The target is a DUF2255 family protein from Microbispora.

Target sequence: MKGPQVARRPSPATVAAERLRAALEGRGVAADVHAGDGVALVSVWVDVVVWCEFGPDGWRYRWWTGRISPGTGRYVYTGCRADAVETAARRVADRYAEARRTHPLSPVVAERLASLPSPHSTASREH

Starting binder sequence: MSEEDKEQLRRLLRRQYHLLEEAEEVLERAEKRSGDSEGVEDFRRSILQVFEDRIEKIESILKQ

Predicted structure:
């Protein structure tokens, strides 16, 4: 009856997302996790994002392949079960490498993003 | 900025809009499954902000 006092337990979506992030980190691929109770997002690259969501076979990873269906114009998605985390990490890392080869962010774009205006006021003087 | 850089940014922008549309569909499925809650609203805002921030930055650079 009296279980442990757990102020917060990670949801299954959070667990799946953090496992994928860890597996990606082991492959040298950084990612950010955004998690809720029923779904999470693992953001790897500007157009490489992985959904961790509940599907017919349980929790799964799902991501855009980089392909657009010629018949429907829809983005083609793929995935695998969340219990196959190392398989997901390998395939996502492969997708990331492909994305970097075909659609790189140029250094010019990166520098421009870094130079966004600062709200910092310079009205104060140094001693 | 080269015309090649601009074309890369335009393609990236189109992809961000498609990914945002997919995010809305995913969030709708999750909300249907779990119903409305405060956690769902906070998560929706967090996710949409990821794509909206990227869209805004890309558009800003293209307008230079």
């Amino acid at each position: 009856m009296k279980g442990p006092q757990v102020a917060r337990r990670p949801s299954p979506a959070t667990v799946a997302a953090e496992r994928l992030r860890a597996a990606l980190e082991g492959r040298g691929v950084a990612a950010d996790v955004h998690a809720g109770d029923g779904v999470a997002l693992v953001s790897v690259w500007v157009d490489v994002v992985v959904w961790c969501e509940f599907g017919p076979d349980g929790w799964r990873y799902r991501w855009w392949t980089g392909r657009i269906s010629p018949g429907t114009g829809r983005y083609v998605y793929t995935g695998c079960r969340a219990d196959a985390v190392e398989t997901a990490a390998r395939r996502v890392a492969d997708r990331y490498a492909e994305a970097r080869r075909t659609h790189p962010l140029s250094p010019v774009v990166a520098e421009r993003l870094a130079s966004l205006p600062s709200p910092h006021s310079t009205a104060s003087r140094e001693h | 900025m080269s015309e090649e850089d601009k074309e890369q940014l335009r393609r990236l922008l189109r992809r961000q809009y498609h990914l945002l549309e997919e995010a809305e569909e995913v969030l709708e499925r999750a909300e249907k499954r779990s119903g409305d809650s405060e956690g769902v609203e906070d998560f929706r805002r967090s996710i949409l902000q990821v794509f909206e921030d990227r869209i805004e930055k890309i558009e800003s650079i293209l307008k230079q």

All structures and binding effects here are computed predictions, not laboratory measurements.

Q: The first trial puts glutamine in place of Arg15, tryptophan in place of Gln16 and aspartate in place of Glu22, all on the binder's first helix. Arg15 and Glu22 form salt bridges with target Asp47 and Arg62 respectively, and Gln16 hydrogen-bonds to target Val46's backbone. True or false: predicted binding weakens.

A: False; it barely shifts, so the starting design remains the parent, the best so far. Both bridges go, but Trp16 keeps the backbone bond and reaches target Val49, while Asp22 hydrogen-bonds to target Tyr77, perhaps compensating.

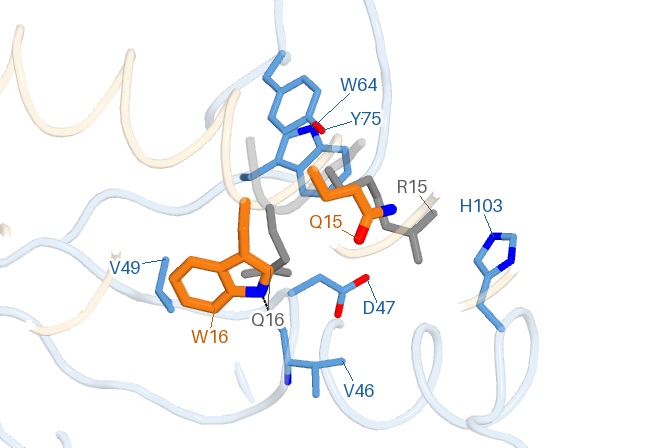
Glutamine for Arg15 and tryptophan for Gln16 near target Val46 and Asp47, with old side chains gray, new ones orange and target residues blue. The close-ups each come from a single predicted structure, whose polar contacts are dashed; some don't hold up in repeat predictions, and the text doesn't count them.

Q: Should tryptophan in place of Arg15, with tyrosine in place of His18, leave predicted binding intact or change it? Arg15 also touches target Trp64; His18 rests on target Tyr75.

A: Change it, much for the worse. Both new rings touch target Tyr75, and the Asp47 bridge disappears. That loss was tolerated with glutamine, so aromatic crowding may be responsible.

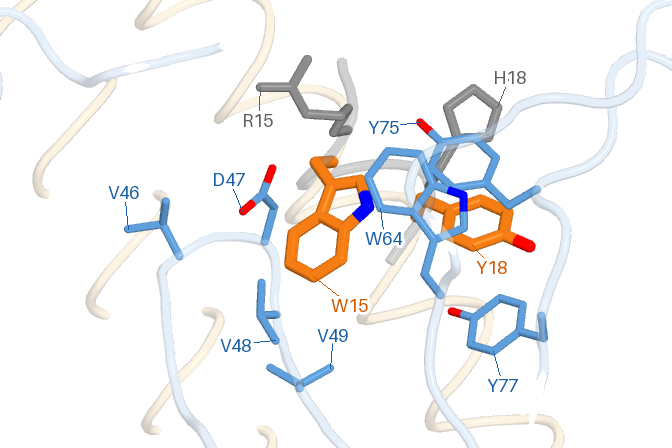
Tryptophan for Arg15 and tyrosine for His18 near target Trp64 and Tyr75.

Q: Take asparagine in place of Glu22 and, on the second helix, leucine in place of Val50 and histidine in place of Arg54. Val50 touches target His34; Arg54 hydrogen-bonds to target Ser43 and Val46's backbone. In what direction, if any, does predicted binding move?

A: It stays about level, and the parent stands. Asn22 hydrogen-bonds to target Tyr77, Leu50 reaches target Ser43, and His54 keeps the backbone bond, plausibly offsetting the losses.

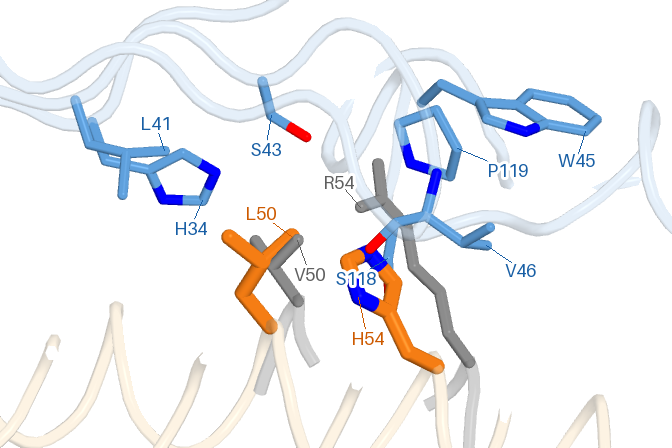
Histidine for Arg54 and leucine for Val50 near target His34, Ser43 and Val46.

Q: True or false: lysine in place of both Gln16 and Arg33, which lie against target Val46 and Phe54 respectively, boosts predicted affinity.

A: False; it falls sharply. Lys16 keeps glutamine's contacts, Lys33 trades packing for a bond to target Phe54's backbone, and binder Arg54 loses its hydrogen bonds. These shifts do not clearly explain so large a drop.

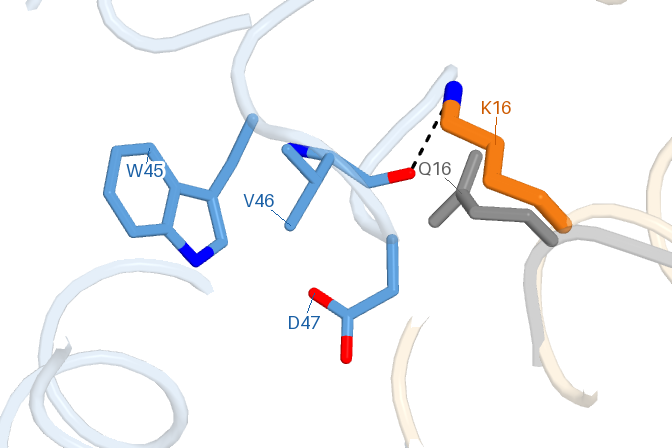
Lysine for Gln16 near target Val46 and Asp47.

Q: What would you anticipate from lysine in place of Arg15, glutamate in place of Ala23 and histidine in place of Arg54? The arginines hold the target's Val46–Asp47 loop; Ala23 sits against target Trp51.

A: A steep predicted decline, with no reliable bound arrangement. His54 was tolerated earlier, so suspicion falls on the others, especially a charged glutamate pressed against the tryptophan ring.

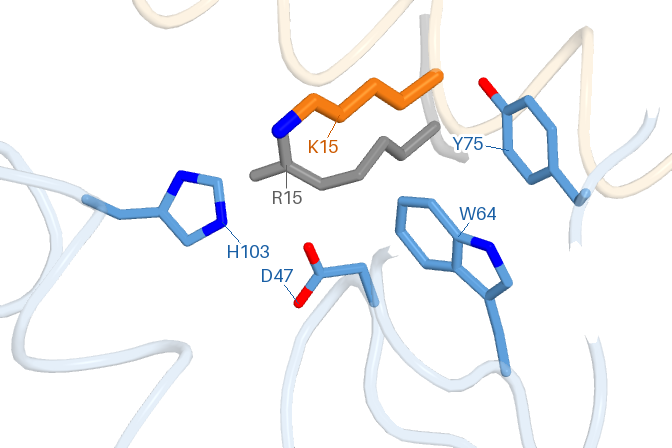
Lysine for Arg15 near target Asp47 and Trp64.

Q: Binder Arg11 grazes target His103, while Glu22 meets target Arg62 and Tyr77. True or false: lysine in place of Arg11, with isoleucine in place of Glu22, weakens predicted binding.

A: True. Lys11 remains peripheral. Ile22 touches target Tyr77 but can form neither a salt bridge nor the hydrogen bond that aspartate and asparagine offered, suggesting a preference for polarity here.

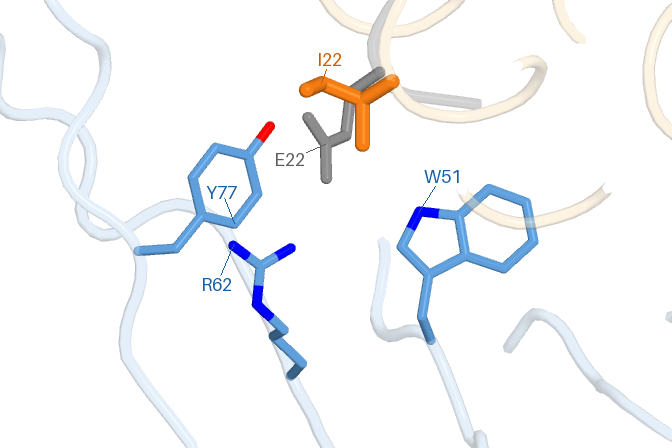
Isoleucine for Glu22 near target Arg62 and Tyr77.

Q: Does predicted binding survive serine in place of Asp5 and tryptophan in place of both Gln16 and Glu22? Asp5 brushes target Ser106; the others contact target Val46 and Arg62 respectively.

A: No, it worsens greatly, and the binder cannot be placed with confidence. Trp16 was accommodated before, making a large ring at the polar position 22 the likelier culprit.

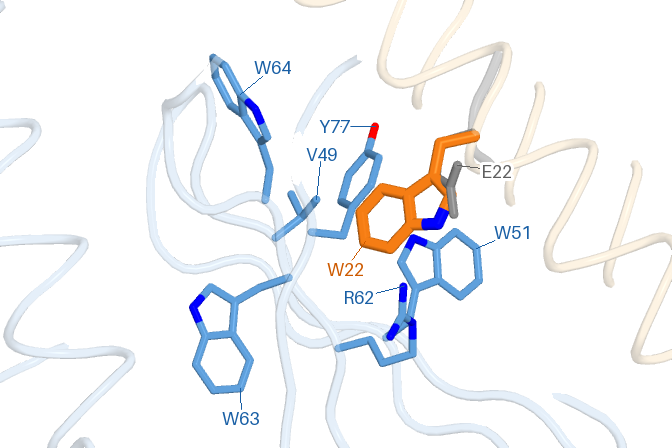
Tryptophan for Glu22 near target Trp51, Arg62 and Tyr77.

Q: Binder Gly39 and Val40, early in the second helix, make no consistent target contact. Which way, if any, do valine in place of Gly39 and methionine in place of Val40 move predicted binding?

A: Upward, and this becomes the parent. Both now pack against the target loop at Gly36 and Asp37, Met40 also reaches target Val39, and binder Ser34 hydrogen-bonds to target Asp37. The pair probably covers previously unused surface, though their shares cannot be separated.

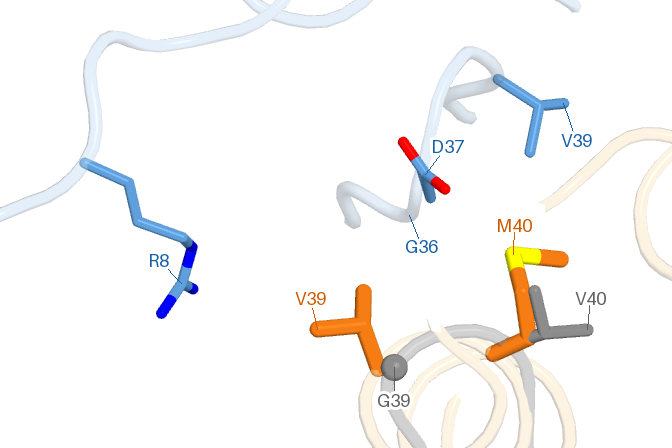
Valine for Gly39 and methionine for Val40 near target Gly36, Asp37 and Val39.

Q: Binder Leu12 and Arg54 both pack against target Val46. True or false: phenylalanine in place of Leu12, with isoleucine in place of Arg54, raises predicted affinity.

A: False; it stays about level, and neither is kept. Phe12 extends to target His103, Pro104 and Leu105, while Ile54 gives up arginine's hydrogen bonds. The effects may cancel.

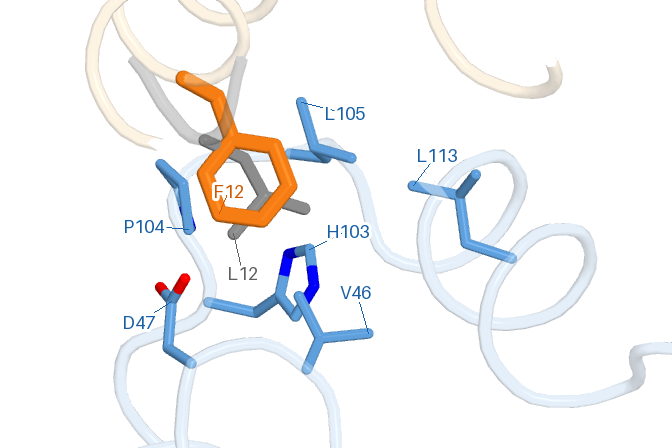
Phenylalanine for Leu12 near target Val46, His103 and Leu105.

Q: What would you expect from isoleucine in place of Met40, histidine in place of Arg54 and glutamine in place of Glu59? Met40 covers the target's Gly36 loop, Arg54 holds its Val46 loop, and Glu59 has no steady partner.

A: A predicted decline. His54 keeps one backbone bond and Gln59 stays unengaged, but Ile40 loses the loop. Methionine's longer, flexible reach probably matters.

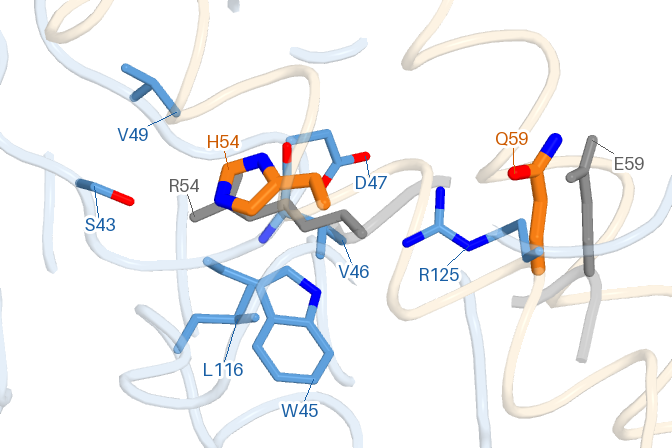
Histidine for Arg54 and glutamine for Glu59, with target Ser43, Val46 and Arg125.

Q: Binder Ala23 and Val26 both lean on target Trp51. True or false: lysine in place of Ala23, with phenylalanine in place of Val26, weakens predicted binding.

A: True, severely. Phe26 adds contacts with target Val39 and Glu53, but Lys23 approaches the like-charged target Arg62, whose bridge to binder Glu22 breaks. Repulsion and crowding may both contribute.

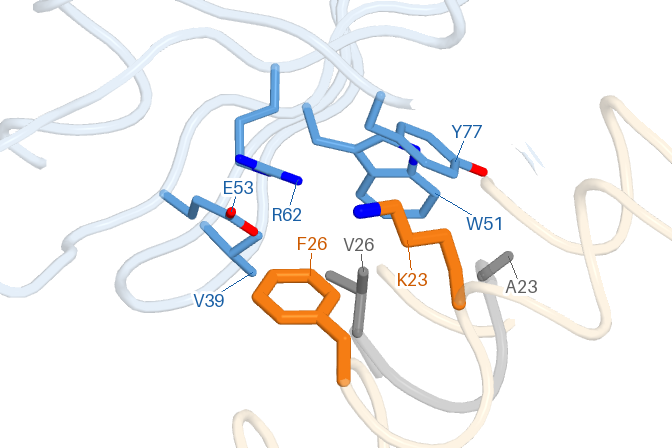
Lysine for Ala23 and phenylalanine for Val26 near target Trp51 and Arg62.

Q: Consider isoleucine in place of both Leu12 and Val26, and glutamate in place of Phe43. The first two touch target Val46 and Trp51 respectively; Phe43 covers target His34, Ala35, Gly36, Val39, Ala40 and Trp51. Is predicted binding left intact or changed?

A: Changed, for the worse. The isoleucines preserve their contacts, whereas Glu43 retains only target Ala35 and Gly36. A charge is probably a poor replacement for a ring on this largely nonpolar patch.

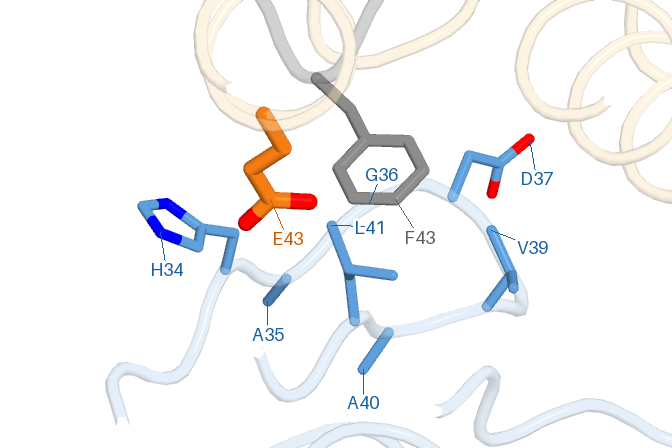
Glutamate for Phe43 near target His34, Ala35 and Gly36.

Q: Where does predicted binding go with tyrosine in place of Arg29, glutamine in place of Arg54 and serine in place of Glu56? Arg29 bridges to target Glu53 near target Arg62, Arg54 hydrogen-bonds around target Val46, and Glu56 lacks a regular contact.

A: Essentially nowhere; the parent stays. Tyr29 and Ser56 are unengaged, and Gln54 merely packs on target Val46. Losing Arg29 removes a repulsion along with an attraction, which may even out.

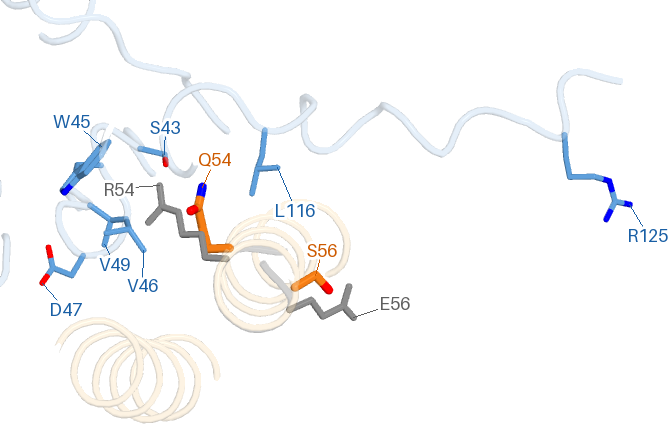
Glutamine for Arg54 and serine for Glu56, with target Ser43, Val46 and Arg125.

Q: Gln16 bonds to target Val46's backbone, while binder Asp53 and Glu56 make little or no contact. True or false: leucine in place of Gln16, with proline in place of both Asp53 and Glu56, boosts predicted affinity.

A: False; it plunges, and no dependable complex emerges. Prolines lack the backbone hydrogen a helix needs, so they probably disrupt the second helix, obscuring leucine's effect.

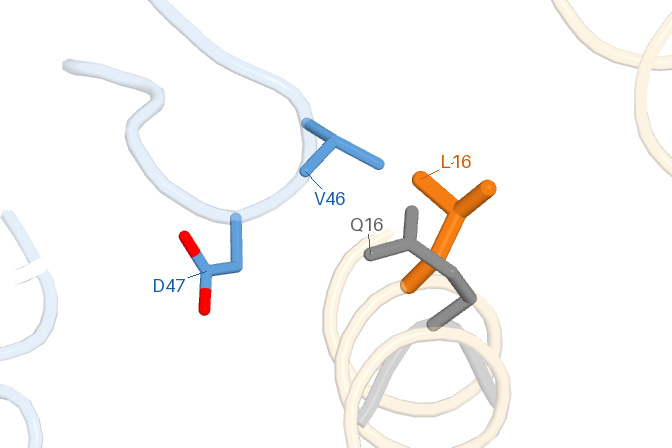
Leucine for Gln16 near target Val46 and Asp47, with the variant overlaid on the parent's pose.

Q: What would you anticipate from valine in place of Leu19, serine in place of Gly35 and leucine in place of Lys63? Leu19 touches target Asp47, Trp64 and Tyr75; Gly35, in the binder's loop, grazes target Asp37; Lys63 has no steady contact.

A: Essentially no predicted change, so none is retained. Val19 trades the aromatics for target Val49, Ser35's backbone bonds to target Asp37, and Leu63 stays unengaged. The exchanges appear to balance.

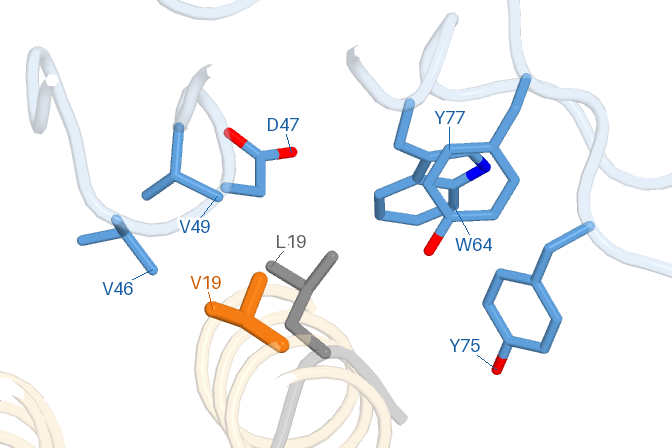
Valine for Leu19 near target Asp47, Val49 and Trp64.

Q: True or false: aspartate in place of Ala23, with phenylalanine in place of Val26, both facing target Trp51, weakens predicted binding.

A: True. Asp23 hydrogen-bonds to the tryptophan, but Phe26 reaches target Arg62 and Tyr77, both of which binder Glu22 loses. The drop is milder than with Lys23, consistent with a penalty for positive charge there.

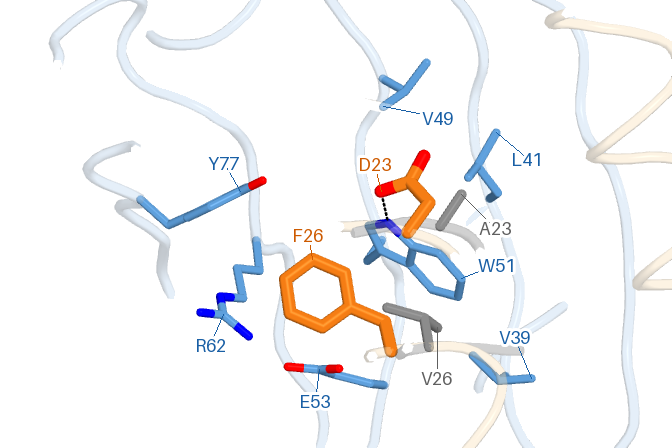
Aspartate for Ala23 and phenylalanine for Val26 near target Trp51, Arg62 and Tyr77.

Q: Binder His18 and Gln64 hydrogen-bond to target Tyr75 and Arg112 respectively. Should tryptophan in place of His18, with methionine in place of Gln64, leave predicted binding intact?

A: Yes, roughly, and the parent stands. Each packs against its old partner without the hydrogen bond, suggesting that packing suffices at these sites.

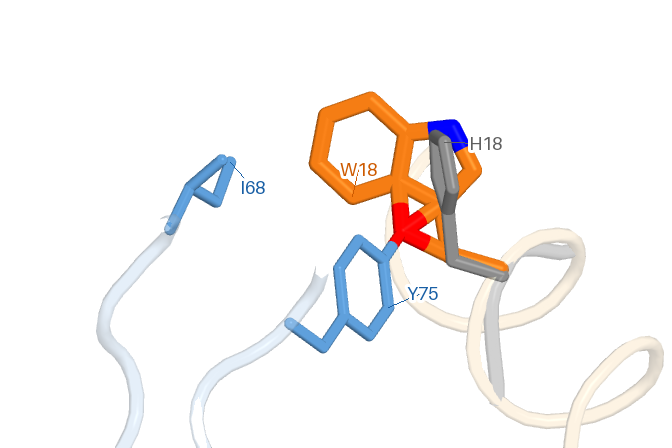
Tryptophan for His18 near target Ile68 and Tyr75.

Q: In what direction, if any, does predicted binding move with glutamate in place of both Asp5 and Ser46, and lysine in place of Glu24? Asp5 and Ser46 hydrogen-bond to target Ser106 and His34 respectively; Glu24 makes no lasting contact.

A: Upward, and all three are kept. Glu5 bonds to both the side chain and backbone of target Ser106, Glu46 adds packing to its bond with target His34, and Lys24 remains unengaged. The glutamates' longer reach may help, though no substitution is tested alone.

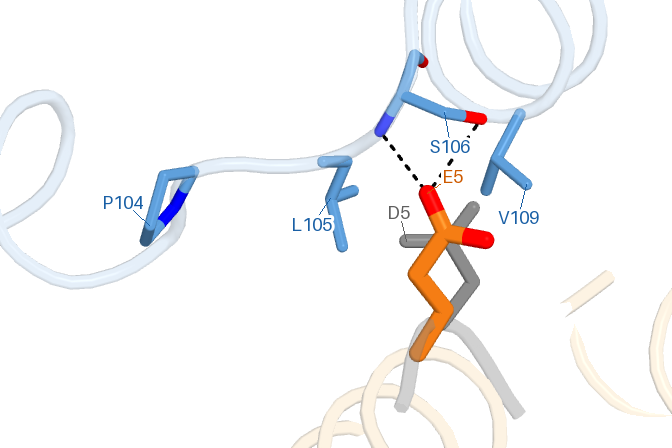
Glutamate for Asp5 near target Leu105 and Ser106.

The best design overall carries Glu5, Lys24, Val39, Met40 and Glu46: MSEEEKEQLRRLLRRQYHLLEEAKEVLERAEKRSGDSEVMEDFRREILQVFEDRIEKIESILKQ

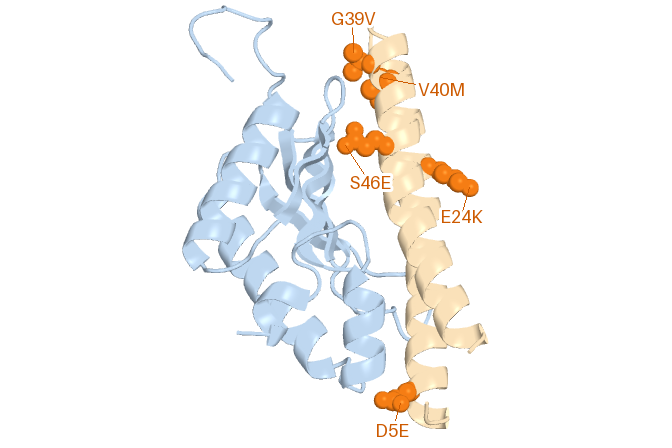
The final complex, with the target pale blue, the binder pale orange and the side chains that differ from the start as orange spheres.

Q: What do the predictions favor in a binder for this target?

A: They favor nonpolar coverage of the target's strands and adjoining loops. Binder Phe43, Ile47 and Phe51 cover the surface around target His34, Leu41 and Val49, compact Ala23 and Val26 fit against target Trp51, and Val39 with a long, flexible Met40 reaches the target's Gly36 loop.

Around this core, they favor a modest polar side chain at binder position 22, facing target Arg62 and Tyr77, and glutamates at 5 and 46 for target Ser106 and His34. Binder Arg15, Gln16 and Arg54 hold the target's Val46 loop, though each is replaceable in some combinations.

The predictions discourage charge at binder positions 23 and 43, nonpolar or bulky residues at 22, and prolines within the second helix. Large rings at 15 and 26 also appear only in weaker designs. These warnings are inferences, since every trial changes several residues together.